Designing a minibinder for an XRE family transcriptional regulator

An acidic protein surface poses a chemical problem: its carboxylates are well hydrated, and a binder that covers them must replace the water they lose while also fitting the nonpolar side chains between them. The target here, an XRE family transcriptional regulator from Spirosomataceae (possibly a single domain of it), presented such a surface, built from helices and loops.

Target sequence: MKPIEQIRSELRPIRSEATYREYLGIIDELVDCAENSPEEDVLELVSILVENYEAKHYPIEAPDPLEAIKIRMEEQGLRRKDMIDYFGSASRVSEVLNRKRPLTLEMIRKIHKGLGISAETLIAV

Starting design, a 90-residue minibinder: RREREALEREERLLERFIEYLGKNFPDFDDEEVEFARRAFGELFSLNTRDKRRLLRRLLYRAASRFGSERGIILIKLIQQFFDTYPPKSQ

The two are predicted to dock like this:
Amino acid sequence: MKPIEQIRSELRPIRSEATYREYLGIIDELVDCAENSPEEDVLELVSILVENYEAKHYPIEAPDPLEAIKIRMEEQGLRRKDMIDYFGSASRVSEVLNRKRPLTLEMIRKIHKGLGISAETLIAV
Amino acid sequence: RREREALEREERLLERFIEYLGKNFPDFDDEEVEFARRAFGELFSLNTRDKRRLLRRLLYRAASRFGSERGIILIKLIQQFFDTYPPKSQ
């Protein structure tokens, strides 16, 4: 591996798959570096470049907030009736889970507080 | 008894994890499933910072083993699962 200062000075925006793979190799070499080291600074910088390239070239669909709710319900053994306090009524539980009605801000706040699902996930729709 | 319950919760979440990947990762084959199962076991109990470091290492390994397109998408879906199902400490 080149000296860390040389790597830092040579970093460029990633414009090719070959550069992307090279930078993945740099991450792999540095991933176990000491905290607060020059290597950690480079690891963070390269990771930012790699993540930007991935967002453009390997997109995935945003998380589905209803799937997240259903996963949490199953983990905690929650039934439809247990969700009434979050959605307001049994009919609202049905409408939201069947995608006939969107999550409201009040529902999101309650679900975030009660089920521990991040607000960012819940508003990603 | 508390250890038993925690193990059972982990196993149920692992099943959900594999189902999540299967719904979102086309043609999910046995080698990719095994890679994902191993990754789950290593990631499940880690804090946010250590998860991020391990995911970065797994990205290189997955891209090398399964190719850039499939390997990178697999790791991004794994990361999405843990972000969608967040630890309360984040």

Every structure and every statement about binding below came from computational prediction, not from measurement. Each design was made from the best one so far, the incumbent, and compared with it. Mutations always refer to the binder, whose helices 1, 3 and 4 faced the target.

Design 1. R57E+L59W was predicted to be very harmful. In helix 3, R57 had lain against target V31 and formed a salt bridge with target D32, while L59 had rested on target L24. The mutant could not be placed reliably on the target. Glutamate may have repelled D32, or tryptophan may have been too large for its site, and the two effects could not be separated. The starting design remained the incumbent.

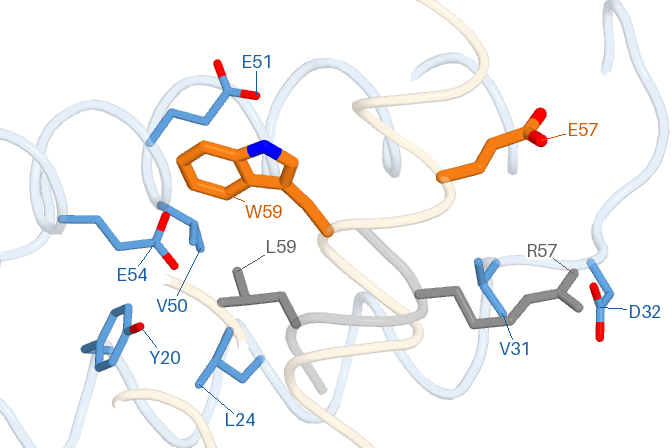
R57E+L59W near target L24, V31 and D32, with old side chains in gray, new ones in orange and target residues in blue. Throughout, dashed lines are the polar contacts of just the one model drawn; some don't hold up in repeat predictions, and the text doesn't count them.

Design 2. S68E left predicted binding about the same and was not kept. This helix 4 serine had hydrogen-bonded to target E17 and R21. Glutamate formed a salt bridge with R21 but brought its charge close to that of E17, so attraction and repulsion plausibly cancelled. A small neutral hydroxyl can serve neighbors of either sign.

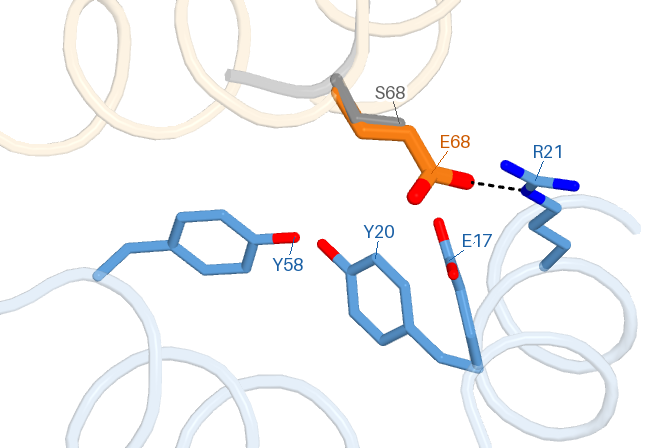
S68E beside target E17, Y20, R21 and Y58.

Design 3. With K76Y, predicted binding was much weaker, and the mutation was dropped. From helix 4, the lysine had reached along target E54 and I60, pairing its charge with E54. No dependable complex emerged with tyrosine. Because this was a single mutation, the loss belonged to position 76, probably because a rigid, neutral ring could not replace a flexible, positive chain.

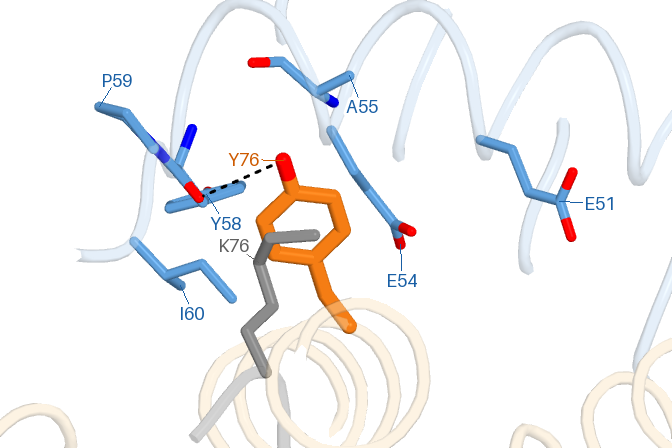
K76Y among target E54, A55, Y58 and I60.

Design 4. Y20Q+K88E was predicted to be harmless, though no improvement, and the incumbent stayed. Binder position 20, in helix 1, only grazed target I71 as either tyrosine or glutamine. Loop residue K88 had no lasting partner, and glutamate there merely brushed target R72. Both positions seemed too peripheral for even these large chemical changes to matter.

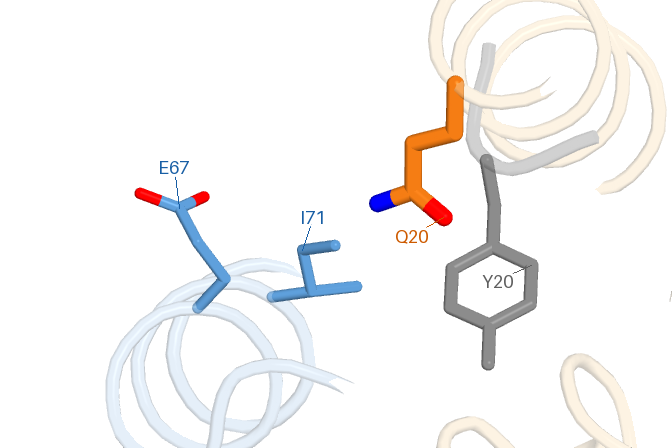
Y20Q near target E67 and I71.

Design 5. Y85H was far less likely to bind, by the model, and was discarded. At the end of helix 4, the tyrosine had lain across target I71, R72 and E75 and hydrogen-bonded to E75. The histidine variant had no trustworthy placement. Its smaller, more polar ring presumably could not supply the reach and nonpolar surface of tyrosine.

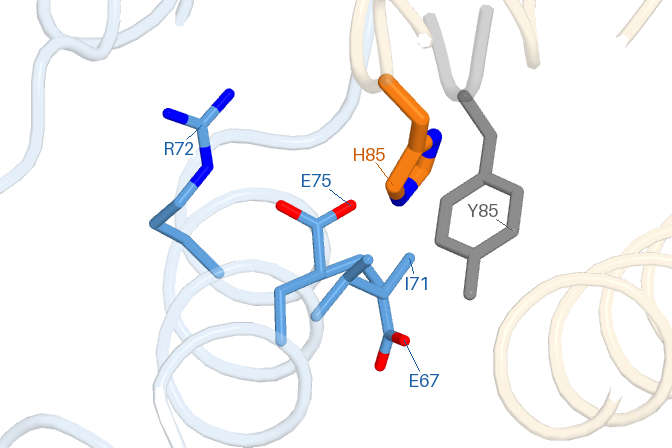
Y85H beside target E67, I71, R72 and E75.

Design 6. A63V was predicted to stabilize the complex and became the incumbent. Alanine in helix 3 had scarcely reached target R21 and L24, whereas valine sat against L24. Its extra methyl groups probably filled a small nonpolar gap. Elsewhere, binder K76 gained hydrogen bonds to the backbone of target E54 and Y58, and binder Y85 shifted from target R72 and E75 toward E67.

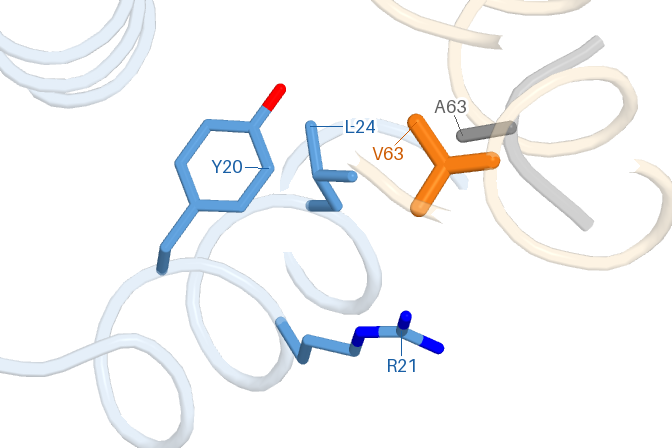
A63V facing target Y20, R21 and L24.

Design 7. R49E+P86K was expected to be a weaker binder and was set aside. R49, in helix 3, had formed a salt bridge with target E35, and glutamate kept no regular contact there. Loop position 86 hydrogen-bonded to target R72 through its backbone as either proline or lysine. The lost charge pair was the likelier cause, although lysine also added positive charge near an arginine and removed proline's stiffness.

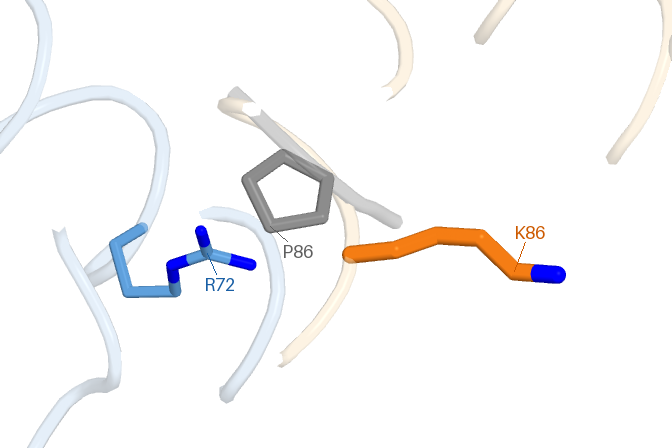
P86K next to target R72.

Design 8. R53A+T84L made no real difference to predicted binding and was not retained. Alanine in helix 3 gave up the arginine's hydrogen bond to the backbone of target V31. In helix 4, threonine had touched target P63 and T121; leucine reached P63, A68 and I71, with a backbone hydrogen bond to target R72. Binder K76 also lost its hydrogen bonds to the target backbone. Gains and losses may have balanced, or neither mutation mattered much.

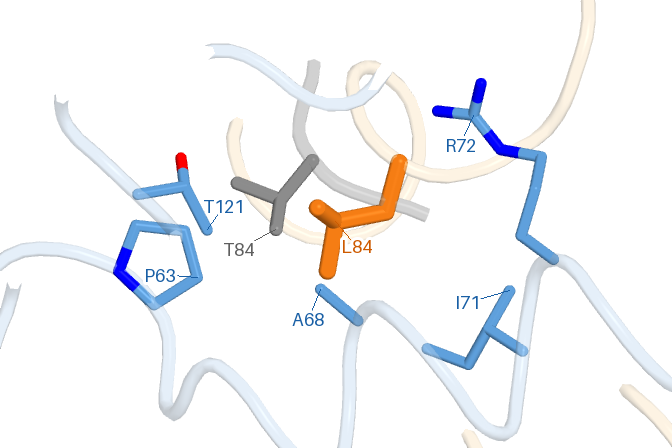
T84L among target P63, A68, I71, R72 and T121.

Design 9. V63I+L77I was predicted to destabilize the complex severely, so the incumbent stood. V63 had contacted target L24, and L77 in helix 4 had contacted target I60. Despite the conservative chemistry, the model found no convincing arrangement of the two proteins. Isoleucine may have overfilled the space at 63, or its branch near the backbone may have fitted poorly at 77.

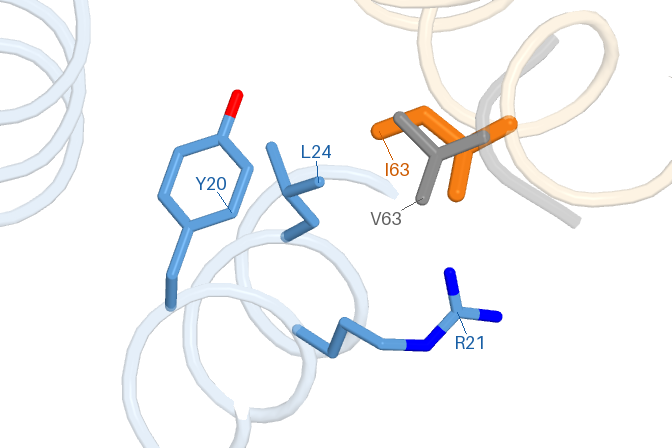
V63I facing target Y20, R21 and L24.

Design 10. R52K+K76R was predicted to be neutral and was not carried forward. Lysine at 52, in helix 3, found a salt bridge with target E44, where arginine had no stable partner. Arginine at 76 lay along target E54, A55 and I60 and kept the hydrogen bond to the Y58 backbone, though not that to E54. Set beside K76Y, this suggested that position 76 needed a long, positive side chain, with some freedom in its tip.

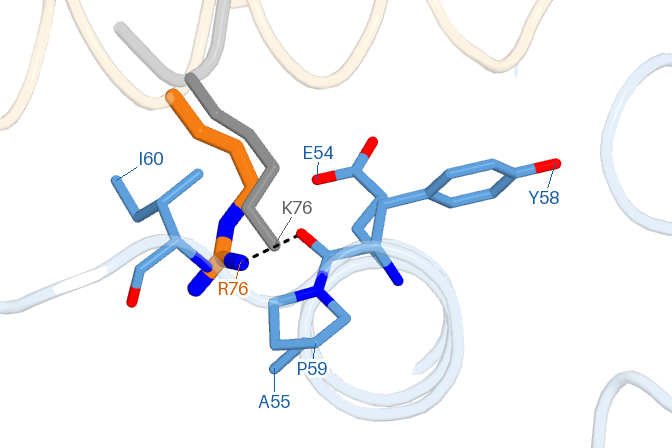
K76R among target E54, A55, Y58 and I60.

Design 11. L59Y+I72L was expected to be a much weaker binder and was rejected. L59 had met target L24, while I72 in helix 4 had nestled against target Y20, E54 and Y58. No reliable bound structure was obtained. An aromatic ring at 59 had now twice accompanied a large predicted loss, hinting at crowding, but always with a second mutation. The altered branching at 72 could equally have been responsible.

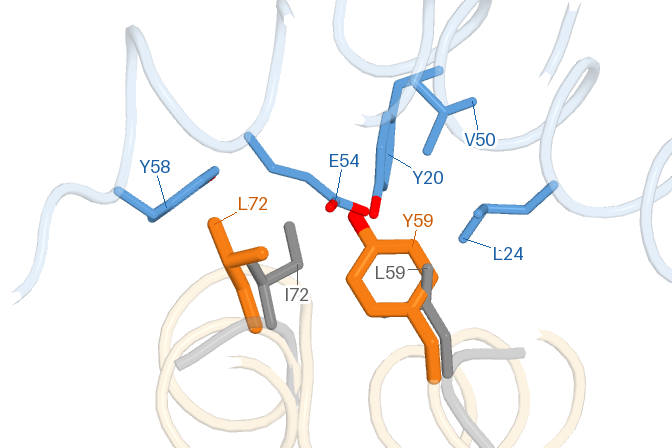
L59Y+I72L, laid onto the earlier design's pose, near target Y20, L24, E54 and Y58.

Design 12. For Y60I+I72V, predicted binding was stronger, and this design became the incumbent. In helix 3, tyrosine had covered target L24, G25 and D28, whereas isoleucine met I27 and D28. Valine at 72 kept isoleucine's contacts with target Y20, E54 and Y58. Binder V63 now also reached target R21, and binder S68 reached target Y58. Smaller side chains may have let the helices settle closer, though neither mutation could be credited alone.

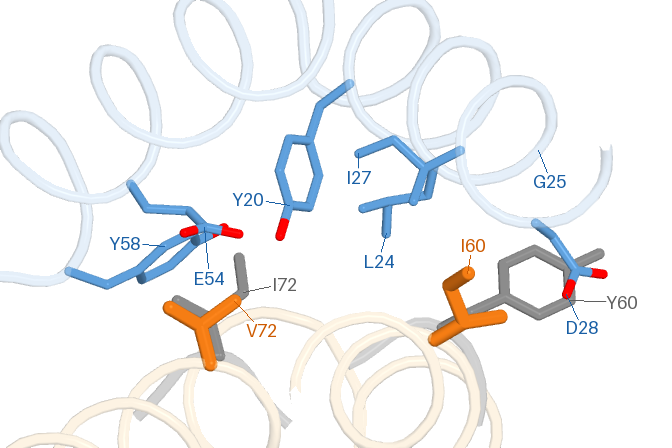
Y60I+I72V near target Y20, L24, I27, D28, E54 and Y58.

Design 13. L13N+L59I was less likely to bind, by the model, and was not adopted. In helix 1, leucine had made glancing contact with target I71 and E75, which asparagine lost. Isoleucine at 59 only skimmed target Y20, L24 and E54, where leucine had sat firmly on L24, and binder V72 lost touch with target Y20. Looser nonpolar contact at either site could have explained the result, which a new salt bridge from binder R16 to target E75 did not offset.

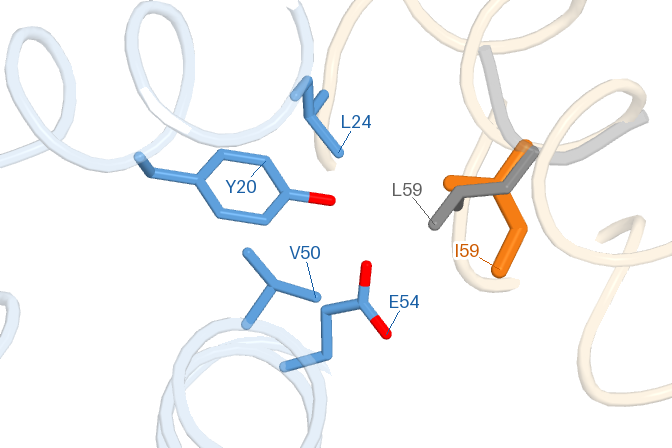
L59I near target Y20, L24, V50 and E54.

Design 14. L13Y left the predicted strength of binding essentially unchanged, and the incumbent remained. Tyrosine extended to target E75, lying against it and donating a hydrogen bond, where leucine had hardly reached. The added contact brought no clear benefit, perhaps because an exposed carboxylate already makes good hydrogen bonds with water.

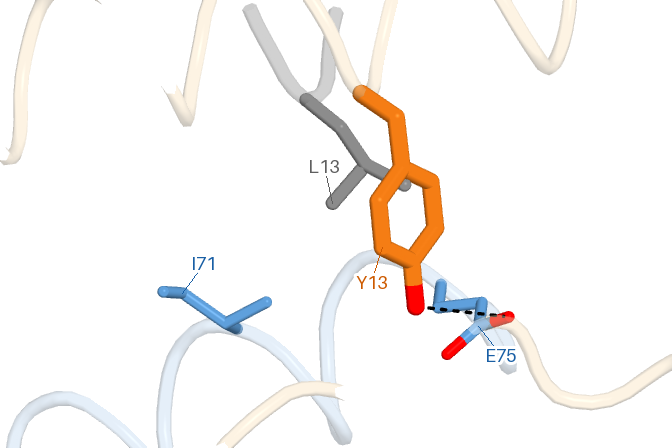
L13Y beside target I71 and E75.

Design 15. L13F+P86V was predicted to be helpful and took over as the incumbent. Phenylalanine rested on both target I71 and E75, and binder R12 and R16 gained salt bridges with E75. Position 86 went from no consistent contact to a light touch on target R72. Unlike tyrosine, phenylalanine may have covered I71 while leaving the carboxylate to the arginines. However, L13F was never tested alone, and valine could have contributed by changing the loop.

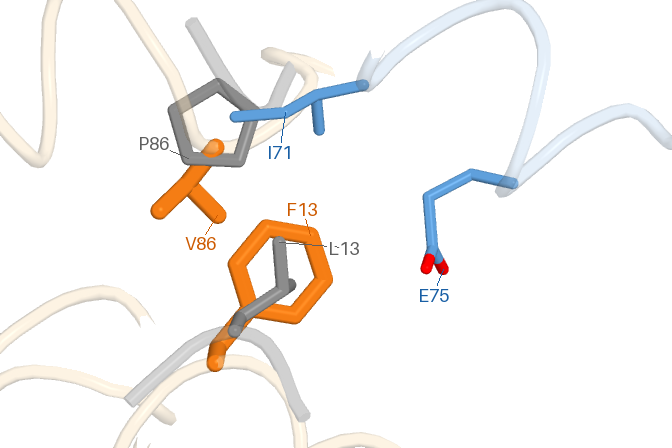
L13F+P86V, with target I71 and E75 drawn.

Design 16. T84A was predicted to be harmless but offered no gain, and was not kept. Alanine preserved threonine's contacts with target P63 and T121, and binder Y85 also reached P63. The hydroxyl thus appeared dispensable. Together with the leucine in design 8, this suggested a position tolerant of different sizes.

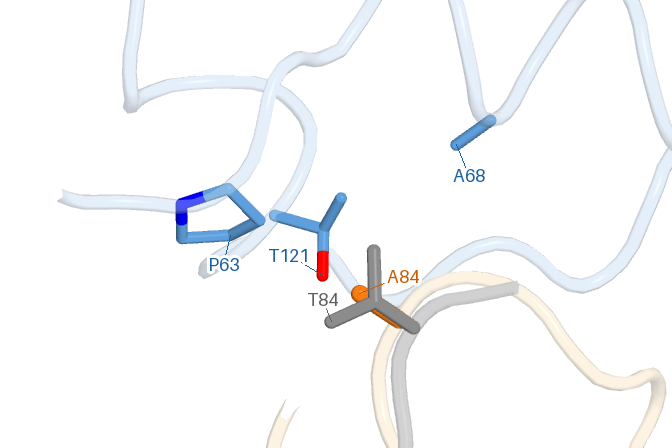
T84A near target P63, A68 and T121.

Design 17. F25P+L59K was about as likely to bind as the incumbent, by the model, and did not replace it. Loop position 25 had no persistent contact as phenylalanine and just brushed target E61 as proline. L59 had by now touched both target L24 and E54; lysine gave up L24 but formed a salt bridge with E54. Position 59 evidently bordered nonpolar and acidic surface, and one interaction may have substituted for the other.

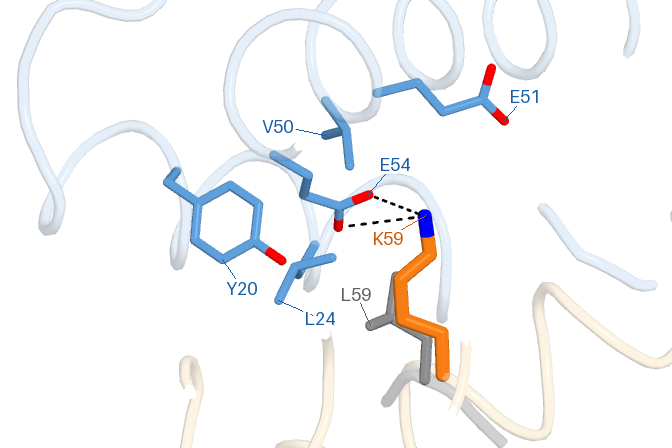
L59K near target Y20, L24, E51 and E54.

Design 18. With L77W+Q80W, predicted binding was far weaker, and the incumbent stayed. Tryptophan at 77 kept contact with target I60 and added E61. Tryptophan at 80, also in helix 4, still met target I60 and P63 but lacked glutamine's hydrogen bond to the E61 backbone. Binder R16 lost its salt bridge with target E75 as well. The rings may have left a backbone group unsatisfied or strained the fit, although the contacts alone did not clearly explain so large a loss.

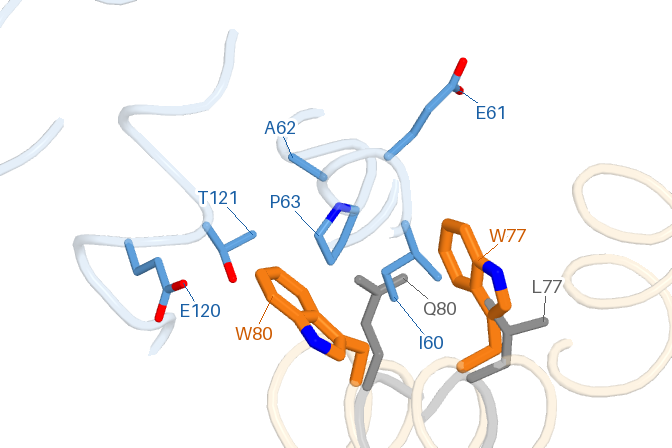
L77W+Q80W along target I60, E61, A62 and P63.

The best design overall was design 15, which carried A63V+Y60I+I72V+L13F+P86V. It was expected to be a much stronger binder than the starting design, and its interface was modelled with confidence.

Final sequence: RREREALEREERFLERFIEYLGKNFPDFDDEEVEFARRAFGELFSLNTRDKRRLLRRLLIRAVSRFGSERGVILIKLIQQFFDTYVPKSQ

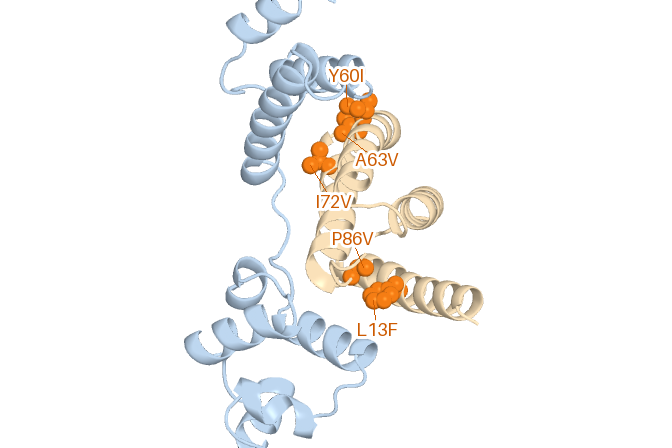
The whole final complex, with the target in pale blue, the binder in pale orange and side chains that differ from the start as orange spheres.

For this target, the predictions favored a close-fitting nonpolar center. Binder V63, I60 and L59 gathered around target L24, V72 met target Y20 and Y58, and L77 met target I60. Larger rings suited the patch around target I71, where binder Y85 was strongly preferred to histidine and F13 was part of a predicted improvement.

Around that center, the predictions favored positive side chains facing the target's acids: binder R49 at E35, R57 at D32, R9, R12 and R16 at E75, and lysine or arginine at 76 beside E54. Neutral hydrogen bonds from binder S68 to target E17 and R21, and from Q80 to the target E61 backbone, completed the fit. Binder positions 20, 25, 84 and 88 appeared permissive.

The clearest mutations to avoid, by the model, were K76Y and Y85H, each tested alone. Paired mutations also argued, less directly, against glutamate at 49 or 57, aromatic rings at 59, tryptophans at 77 and 80, and the assumption that leucine, isoleucine and valine are interchangeable in the center of the interface.